# A nanobody against an HNH domain-containing protein from Gammaproteobacteria

The target is an HNH domain-containing protein; many proteins of this family are nucleases. The site studied here poses a mixed chemical problem. Greasy target side chains (I25, F34, F39, I46) lie close to acidic ones (E43, D73, E75) and basic ones (K69, R76), so a binder must bury apolar surface while matching charges of both signs. Every structure and outcome below was computed by a prediction model, and none has been tested by experiment.

Target sequence: MAPRNHPAECTLCRKKRLLEFHHLIPRKIHRRTFYRRNFTRKELNIGIWICRFCHKGLHKIYSEMELAKNFHDLERLRKDSKIQRHVTWVKKQKTAEV

Starting nanobody sequence: QVQLVESGGGLVQAGGSLKVSCAASGRGFGGYKMAWFRQAPGKEREFVSGIDFSGITDYADSVKGRFTISRDNTKNTVSLQMDSLKPEDTAVYYCAAVRGIESSGRYPSELDYWGQGTQVTVSS

Residues are numbered sequentially along each chain, not by an antibody scheme. In the starting model, binder CDR2 placed F53 on the apolar patch and D52 beside target H72 and R76, while CDR3 placed R99 against target E43 and I101 against L24 and I46. Each design mutated the running best, and replaced it only if its predicted binding was improved.

1. The first design carried G31A and D52S. Binder G31, in CDR1, lay near target N38 and F39 with little contact; D52, in CDR2, hydrogen-bonded to H72 and formed a salt bridge with R76. Predicted binding was greatly improved, and this became the running best. A31 now packed on N38 and F39, while S52 kept only slight contact with H72. The added methyl may have helped CDR1 settle, but the two mutations were not separated.

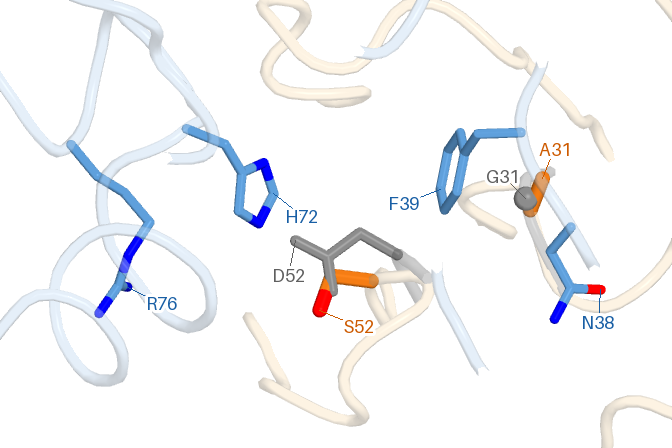
Close-up of G31A and D52S near target N38, F39, H72 and R76, with the old side chains gray, the new ones orange and the target's residues blue. Dashes in these pictures mark polar contacts in a single prediction; the text follows the consensus of the predictions, so the two can differ.

2. The next design combined G30L, K33L, I101A and Y107L. Binder G30 and K33 made only slight contacts, I101 packed on target I25, F39 and I46, and Y107 hydrogen-bonded to E75. The design strongly underperformed the running best in silico. The model gave no reliable placement, so new contacts cannot be read. Alanine's smaller side chain would probably fill the apolar patch less well, though any of the four could be at fault.

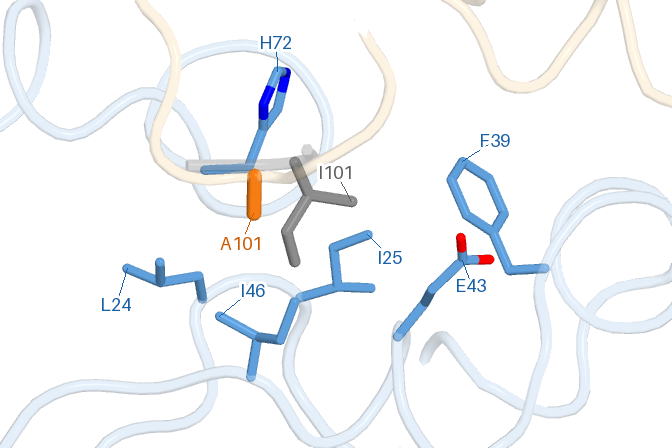
Close-up of I101A, laid onto the earlier design's pose, near target L24, I25, F39, E43, I46 and H72.

3. S52D was then made alone, restoring aspartate beside A31. The serine it replaced had only slight contact with target H72. Predicted binding was greatly reduced, and the running best stood. D52 regained its hydrogen bond to H72, but not the salt bridge with R76, and CDR3 lost its contacts with L74. An aspartate without its basic partner may pay for burying charge without full return.

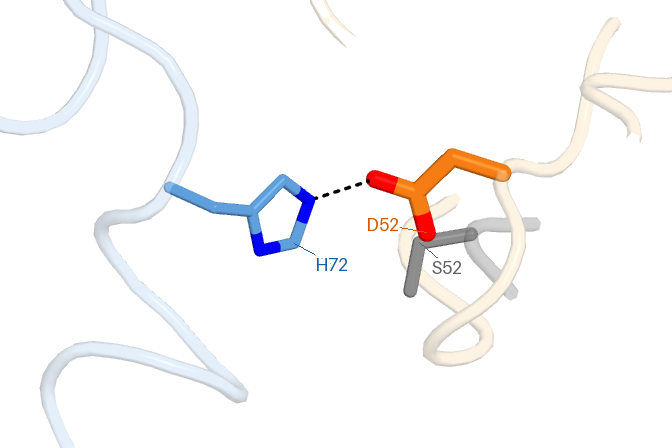
Close-up of S52D near target H72.

4. D58E lengthened an acidic side chain at the end of CDR2 by one carbon. D58 had made no steady contact with the target. This design outperformed the running best in silico and replaced it. E58 formed a salt bridge with target R76, although it also sat near the like-charged D73, and binder R106 now paired with D73 and E75. The extra reach probably made the R76 pairing possible.

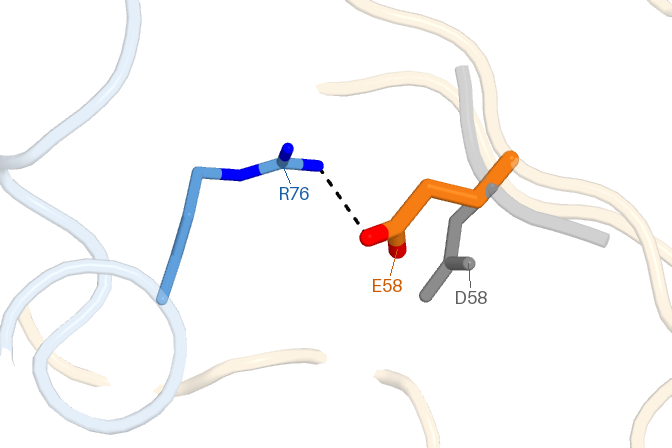
Close-up of D58E near target R76.

5. Four mutations came together here: G30Y, F53W, R99Q and Y107T. Binder F53 packed on target I25, F34, Y35, F39 and H72; R99 bonded to the backbone of N38 and paired with E43; Y107 hydrogen-bonded to and packed on E75; G30 made little contact. Predicted binding was greatly reduced. With no dependable pose, the loss cannot be assigned, though glutamine, being neutral, could not replace the charge pairing with E43.

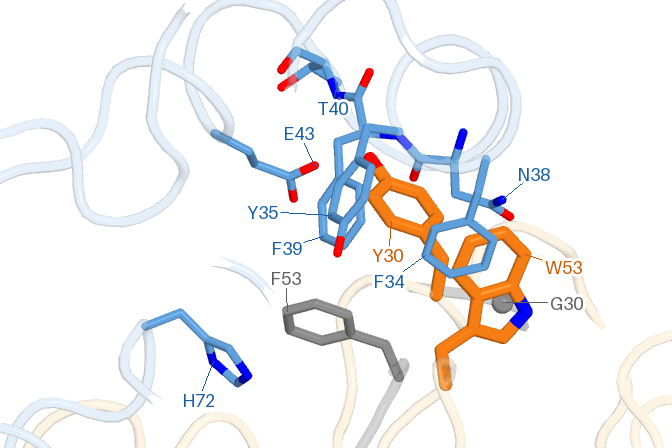
Close-up of G30Y and F53W, laid onto the earlier design's pose, near target F34, Y35, N38, F39, T40, E43 and H72.

6. This design joined A31G, S52D, I101V and E102A. Binder A31 packed on target N38 and F39, S52 had slight contact with H72, I101 packed on I25, F39 and I46, and E102 met L74 through a backbone-to-backbone hydrogen bond. Predicted binding was improved, and the design became the running best. D52 now both hydrogen-bonded to H72 and paired with R76. V101 kept the apolar contacts and also touched E43, while A102 kept its backbone bond. The regained charge pairing may have contributed, but the gain belongs to the set.

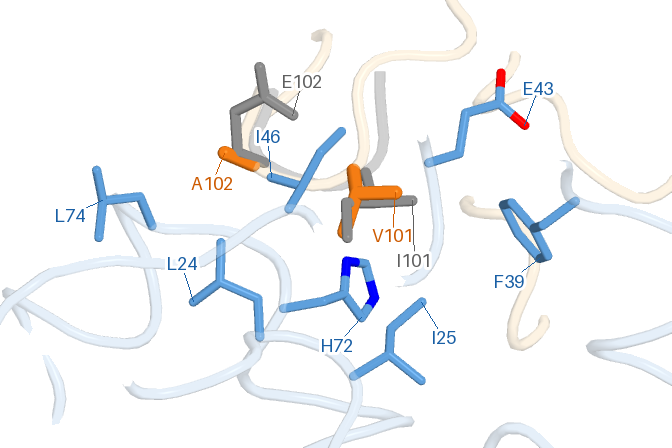
Close-up of I101V and E102A near target L24, I25, F39, E43, I46, H72 and L74.

7. G30T, G31P, F53L and V101H were tried next. The two binder glycines lay lightly against target F34, N38 and F39; F53 packed on I25, F34, F39 and H72; V101 packed on I25, F39, E43 and I46. The design was predicted to bind far more weakly. T30 and P31 gained packing, but L53 lost I25, and H101 kept only I25 and H72. Histidine's polarity probably suits this greasy patch poorly.

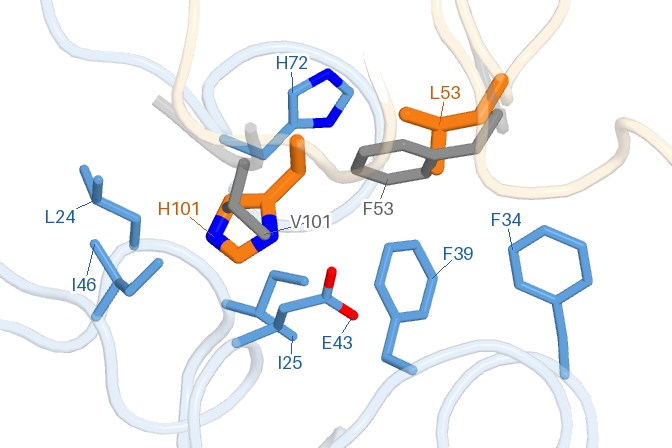
Close-up of F53L and V101H near target L24, I25, F34, F39, E43, I46 and H72.

8. The mutations here were S54K, S104T, R106E and Y107N. Binder S54 hydrogen-bonded to the backbone of target K69 and packed on it, R106 paired with D73 and E75, Y107 bonded to E75, and S104 had slight contact with D73 and E75. In silico, the design fell far below the running best, without a trustworthy pose. Two charge clashes are plausible causes: K54 facing K69, and E106 facing D73 and E75.

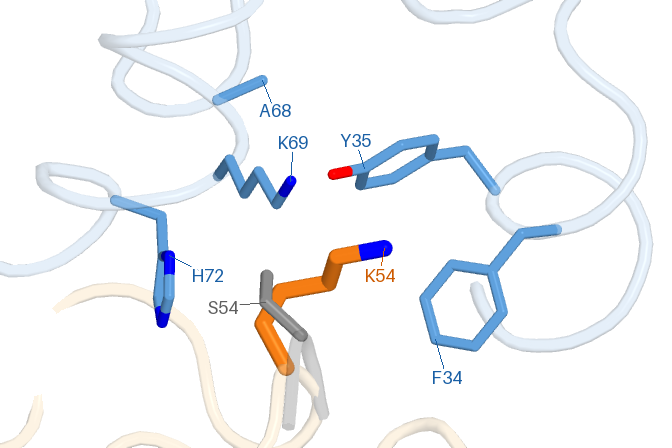
Close-up of S54K near target F34, Y35, A68, K69 and H72.

9. F53L returned, now with R106I. Binder F53 covered target I25, F34, F39 and H72, and R106 paired with D73 and E75. Predicted binding was again greatly reduced. L53 kept all its contacts except I25, whereas I106 had no steady contact, and E58 lost its salt bridge with R76. Isoleucine has no charge to offer the two acids, a likely part of the loss.

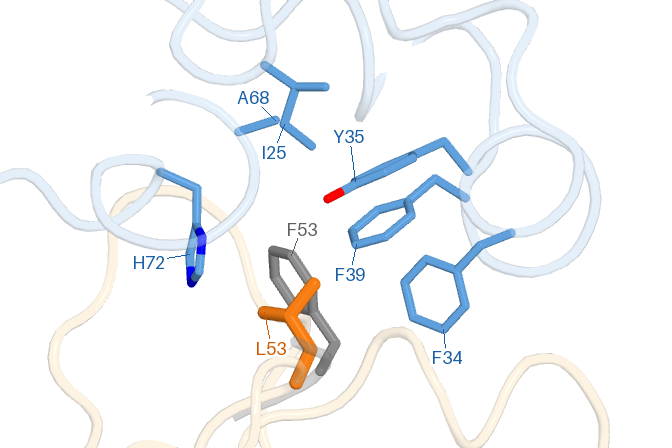
Close-up of F53L near target I25, F34, Y35, F39, A68 and H72.

10. F53M and S54E altered neighboring CDR2 positions, one on the apolar patch and the other bonded to the backbone of target K69. The design strongly underperformed in silico. M53 still packed on F34, F39 and H72 but not I25; E54 stayed against K69 and exchanged the backbone bond for one to Y35. These modest shifts do not fully explain so large a fall, though methionine does lack phenylalanine's aromatic ring.

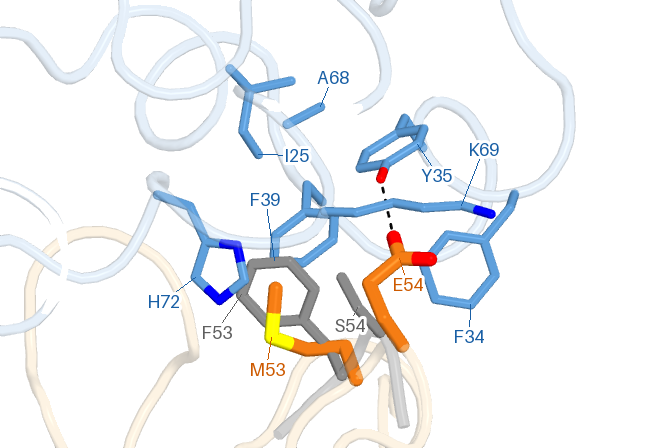
Close-up of F53M and S54E near target I25, F34, Y35, F39, A68, K69 and H72.

11. G31F was tested alone. Binder G31 had only slight contact with target N38 and F39. The mutation was predicted to weaken binding greatly, and the model offered no confident placement. A large aromatic ring may simply not fit where glycine sits close to the target.

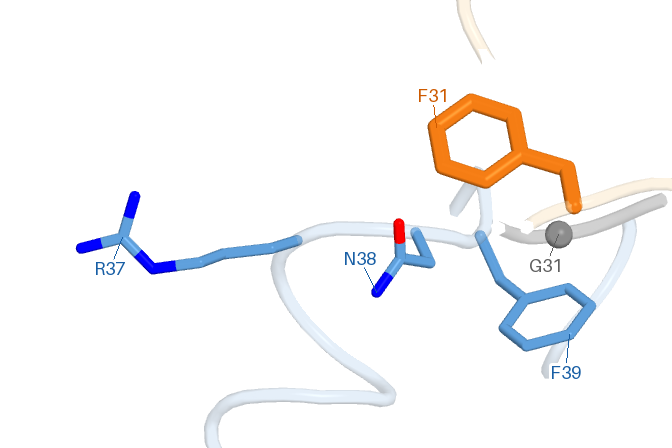
Close-up of G31F near target R37, N38 and F39.

12. G31R, F53G, A102G and Y107W were combined. They replaced the close-lying CDR1 glycine, the aromatic ring on the apolar patch, the residue joined to target L74 through its backbone, and the tyrosine bonded to E75. Predicted binding was greatly reduced, again with no reliable pose. Glycine at 53 has no side chain to cover the patch, a probable but unisolated cost.

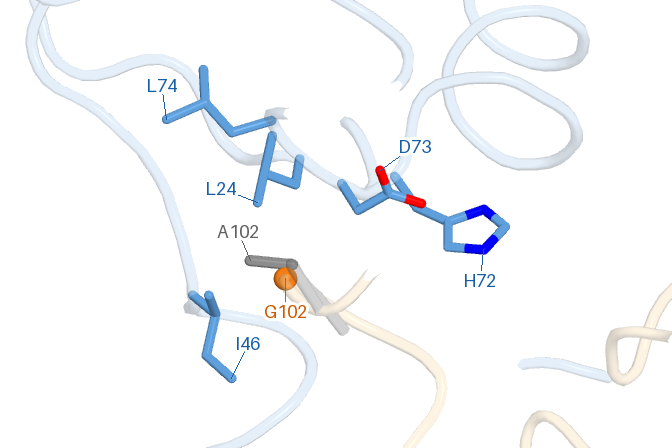
Close-up of A102G near target L24, I46, H72, D73 and L74.

13. V101T and R106K were both conservative in size or charge. Binder V101 packed on target I25, F39, E43 and I46, and R106 paired with D73 and E75. The design nevertheless fell far short of the running best in silico. T101 lost F39, E43 and I46, while K106 kept E75, lost D73 and came near the like-charged K79. Threonine's hydroxyl may be unwelcome in apolar surroundings.

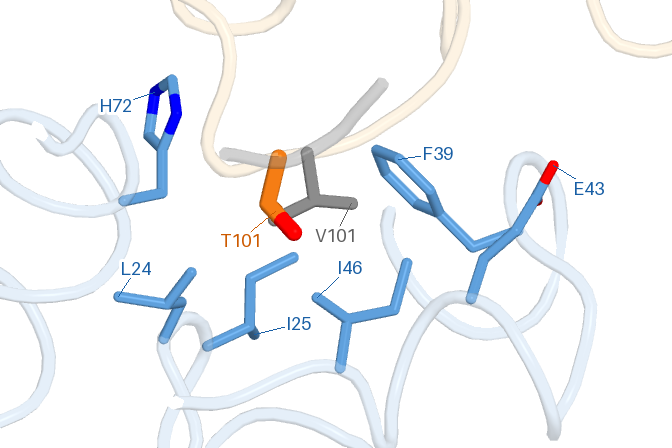
Close-up of V101T near target L24, I25, F39, E43, I46 and H72.

14. R99Y changed one CDR3 residue, whose side chain bonded to the backbone of target N38 and formed a salt bridge with E43. Predicted binding was greatly reduced. Y99 still hydrogen-bonded to both residues and added packing on F39, so what it lacked was the charge. The loss of the salt bridge is the likeliest reason.

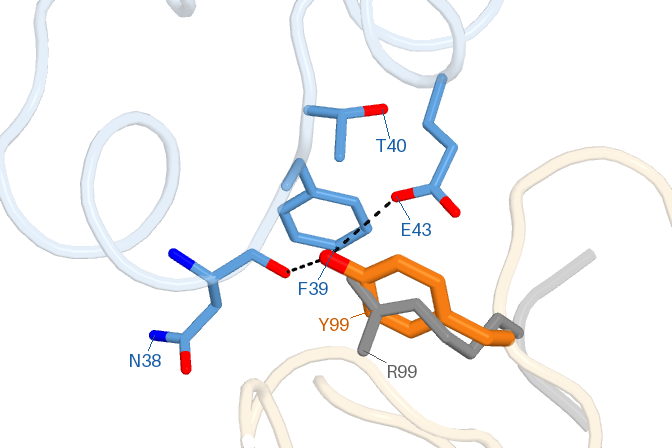
Close-up of R99Y near target N38, F39, T40 and E43.

15. G31F, R99T, V101I and R106I came as a set, affecting the tight CDR1 glycine, the apolar contact at 101 and both arginines that paired with target acids. The design was predicted to bind much more weakly, with no dependable pose. Losing two positive charges opposite E43, D73 and E75 probably hurt, but G31F had already failed alone.

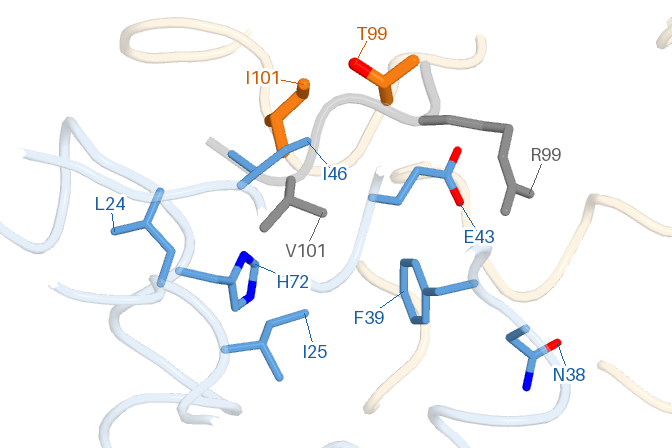
Close-up of R99T and V101I, laid onto the earlier design's pose, near target L24, I25, N38, F39, E43, I46 and H72.

16. E58S removed the CDR2 glutamate that formed a salt bridge with target R76. Predicted binding was essentially unchanged, so the running best was kept. S58 made only slight contact with R76. Binder D52 also pairs with R76, which may make the second acid largely redundant.

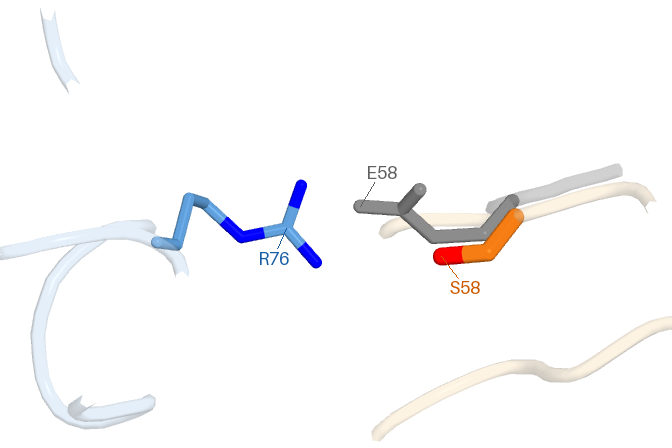
Close-up of E58S near target R76.

17. G31Y, I56V, A102S and S103Y were made together. Binder I56 packed on target R76, A102 held its backbone bond to L74, and G31 and S103 made little contact. Predicted binding was greatly reduced, and no trustworthy pose emerged. Two bulky tyrosines in tight places may be to blame, though the set does not separate them.

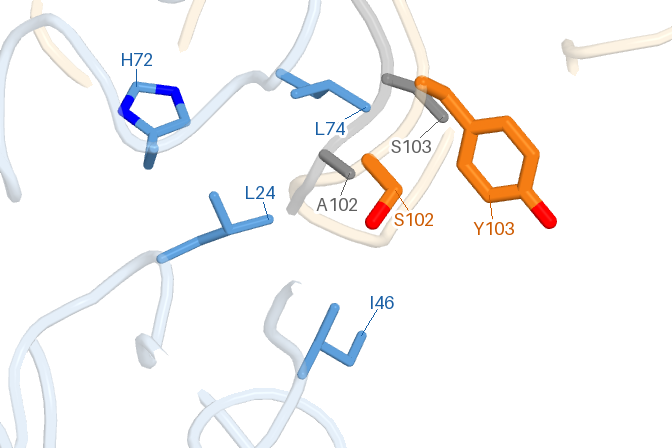
Close-up of A102S and S103Y near target L24, I46, H72 and L74.

18. D52L replaced the aspartate that hydrogen-bonded to target H72 and paired with R76. The design underperformed the running best, by a clear but less drastic margin. L52 packed on R76 but lost H72, and binder R106 lost its salt bridge with D73. An apolar side chain cannot answer R76's charge, which fits the result.

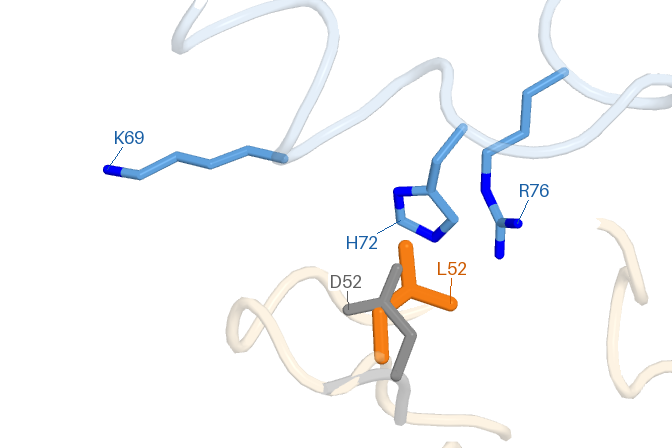
Close-up of D52L near target K69, H72 and R76.

The best design overall was therefore the sixth, which differs from the start by D58E, I101V and E102A. Its predicted binding is far better than that of the starting nanobody.

Final nanobody sequence: QVQLVESGGGLVQAGGSLKVSCAASGRGFGGYKMAWFRQAPGKEREFVSGIDFSGITEYADSVKGRFTISRDNTKNTVSLQMDSLKPEDTAVYYCAAVRGVASSGRYPSELDYWGQGTQVTVSS

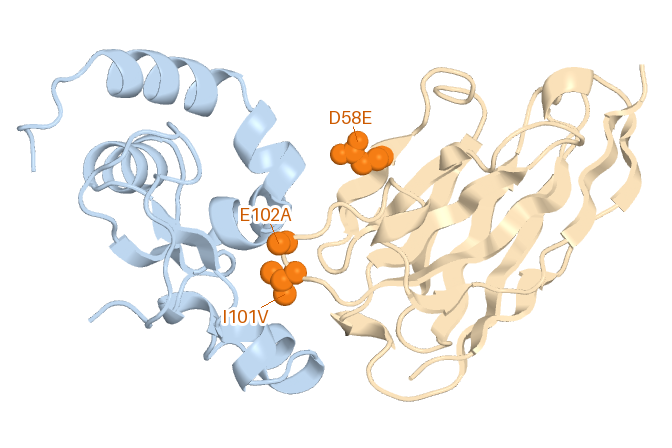
The whole final complex, with the target pale blue, the binder pale orange and the side chains that differ from the start shown as orange spheres.

What this target wants, by these predictions, is an apolar center framed by matched charges. At binder position 53 they favor phenylalanine over target I25, F34, F39 and H72; tryptophan, leucine, methionine and glycine all appeared in losing designs, though never alone. Position 101 favors a branched apolar side chain, valine or isoleucine; alanine, histidine and threonine came only in losing sets.

Arginine is favored at 99, opposite E43, where tyrosine failed alone. It also seems best at 106, opposite D73 and E75, although its replacements were never isolated. Serine at 54 and tyrosine at 107 were likewise lost only in groups, so their importance is probable rather than shown.

Position 52 depends on its surroundings: serine was favored beside A31, whereas aspartate served in the final design and outdid leucine there. Position 58 is forgiving in that design, since serine matched glutamate. At 102 the contact runs through the backbone, and alanine was accepted within a winning set.

The predictions favor avoiding bulk at position 31, where phenylalanine failed alone, and avoiding lost or reversed charge opposite the target's acids.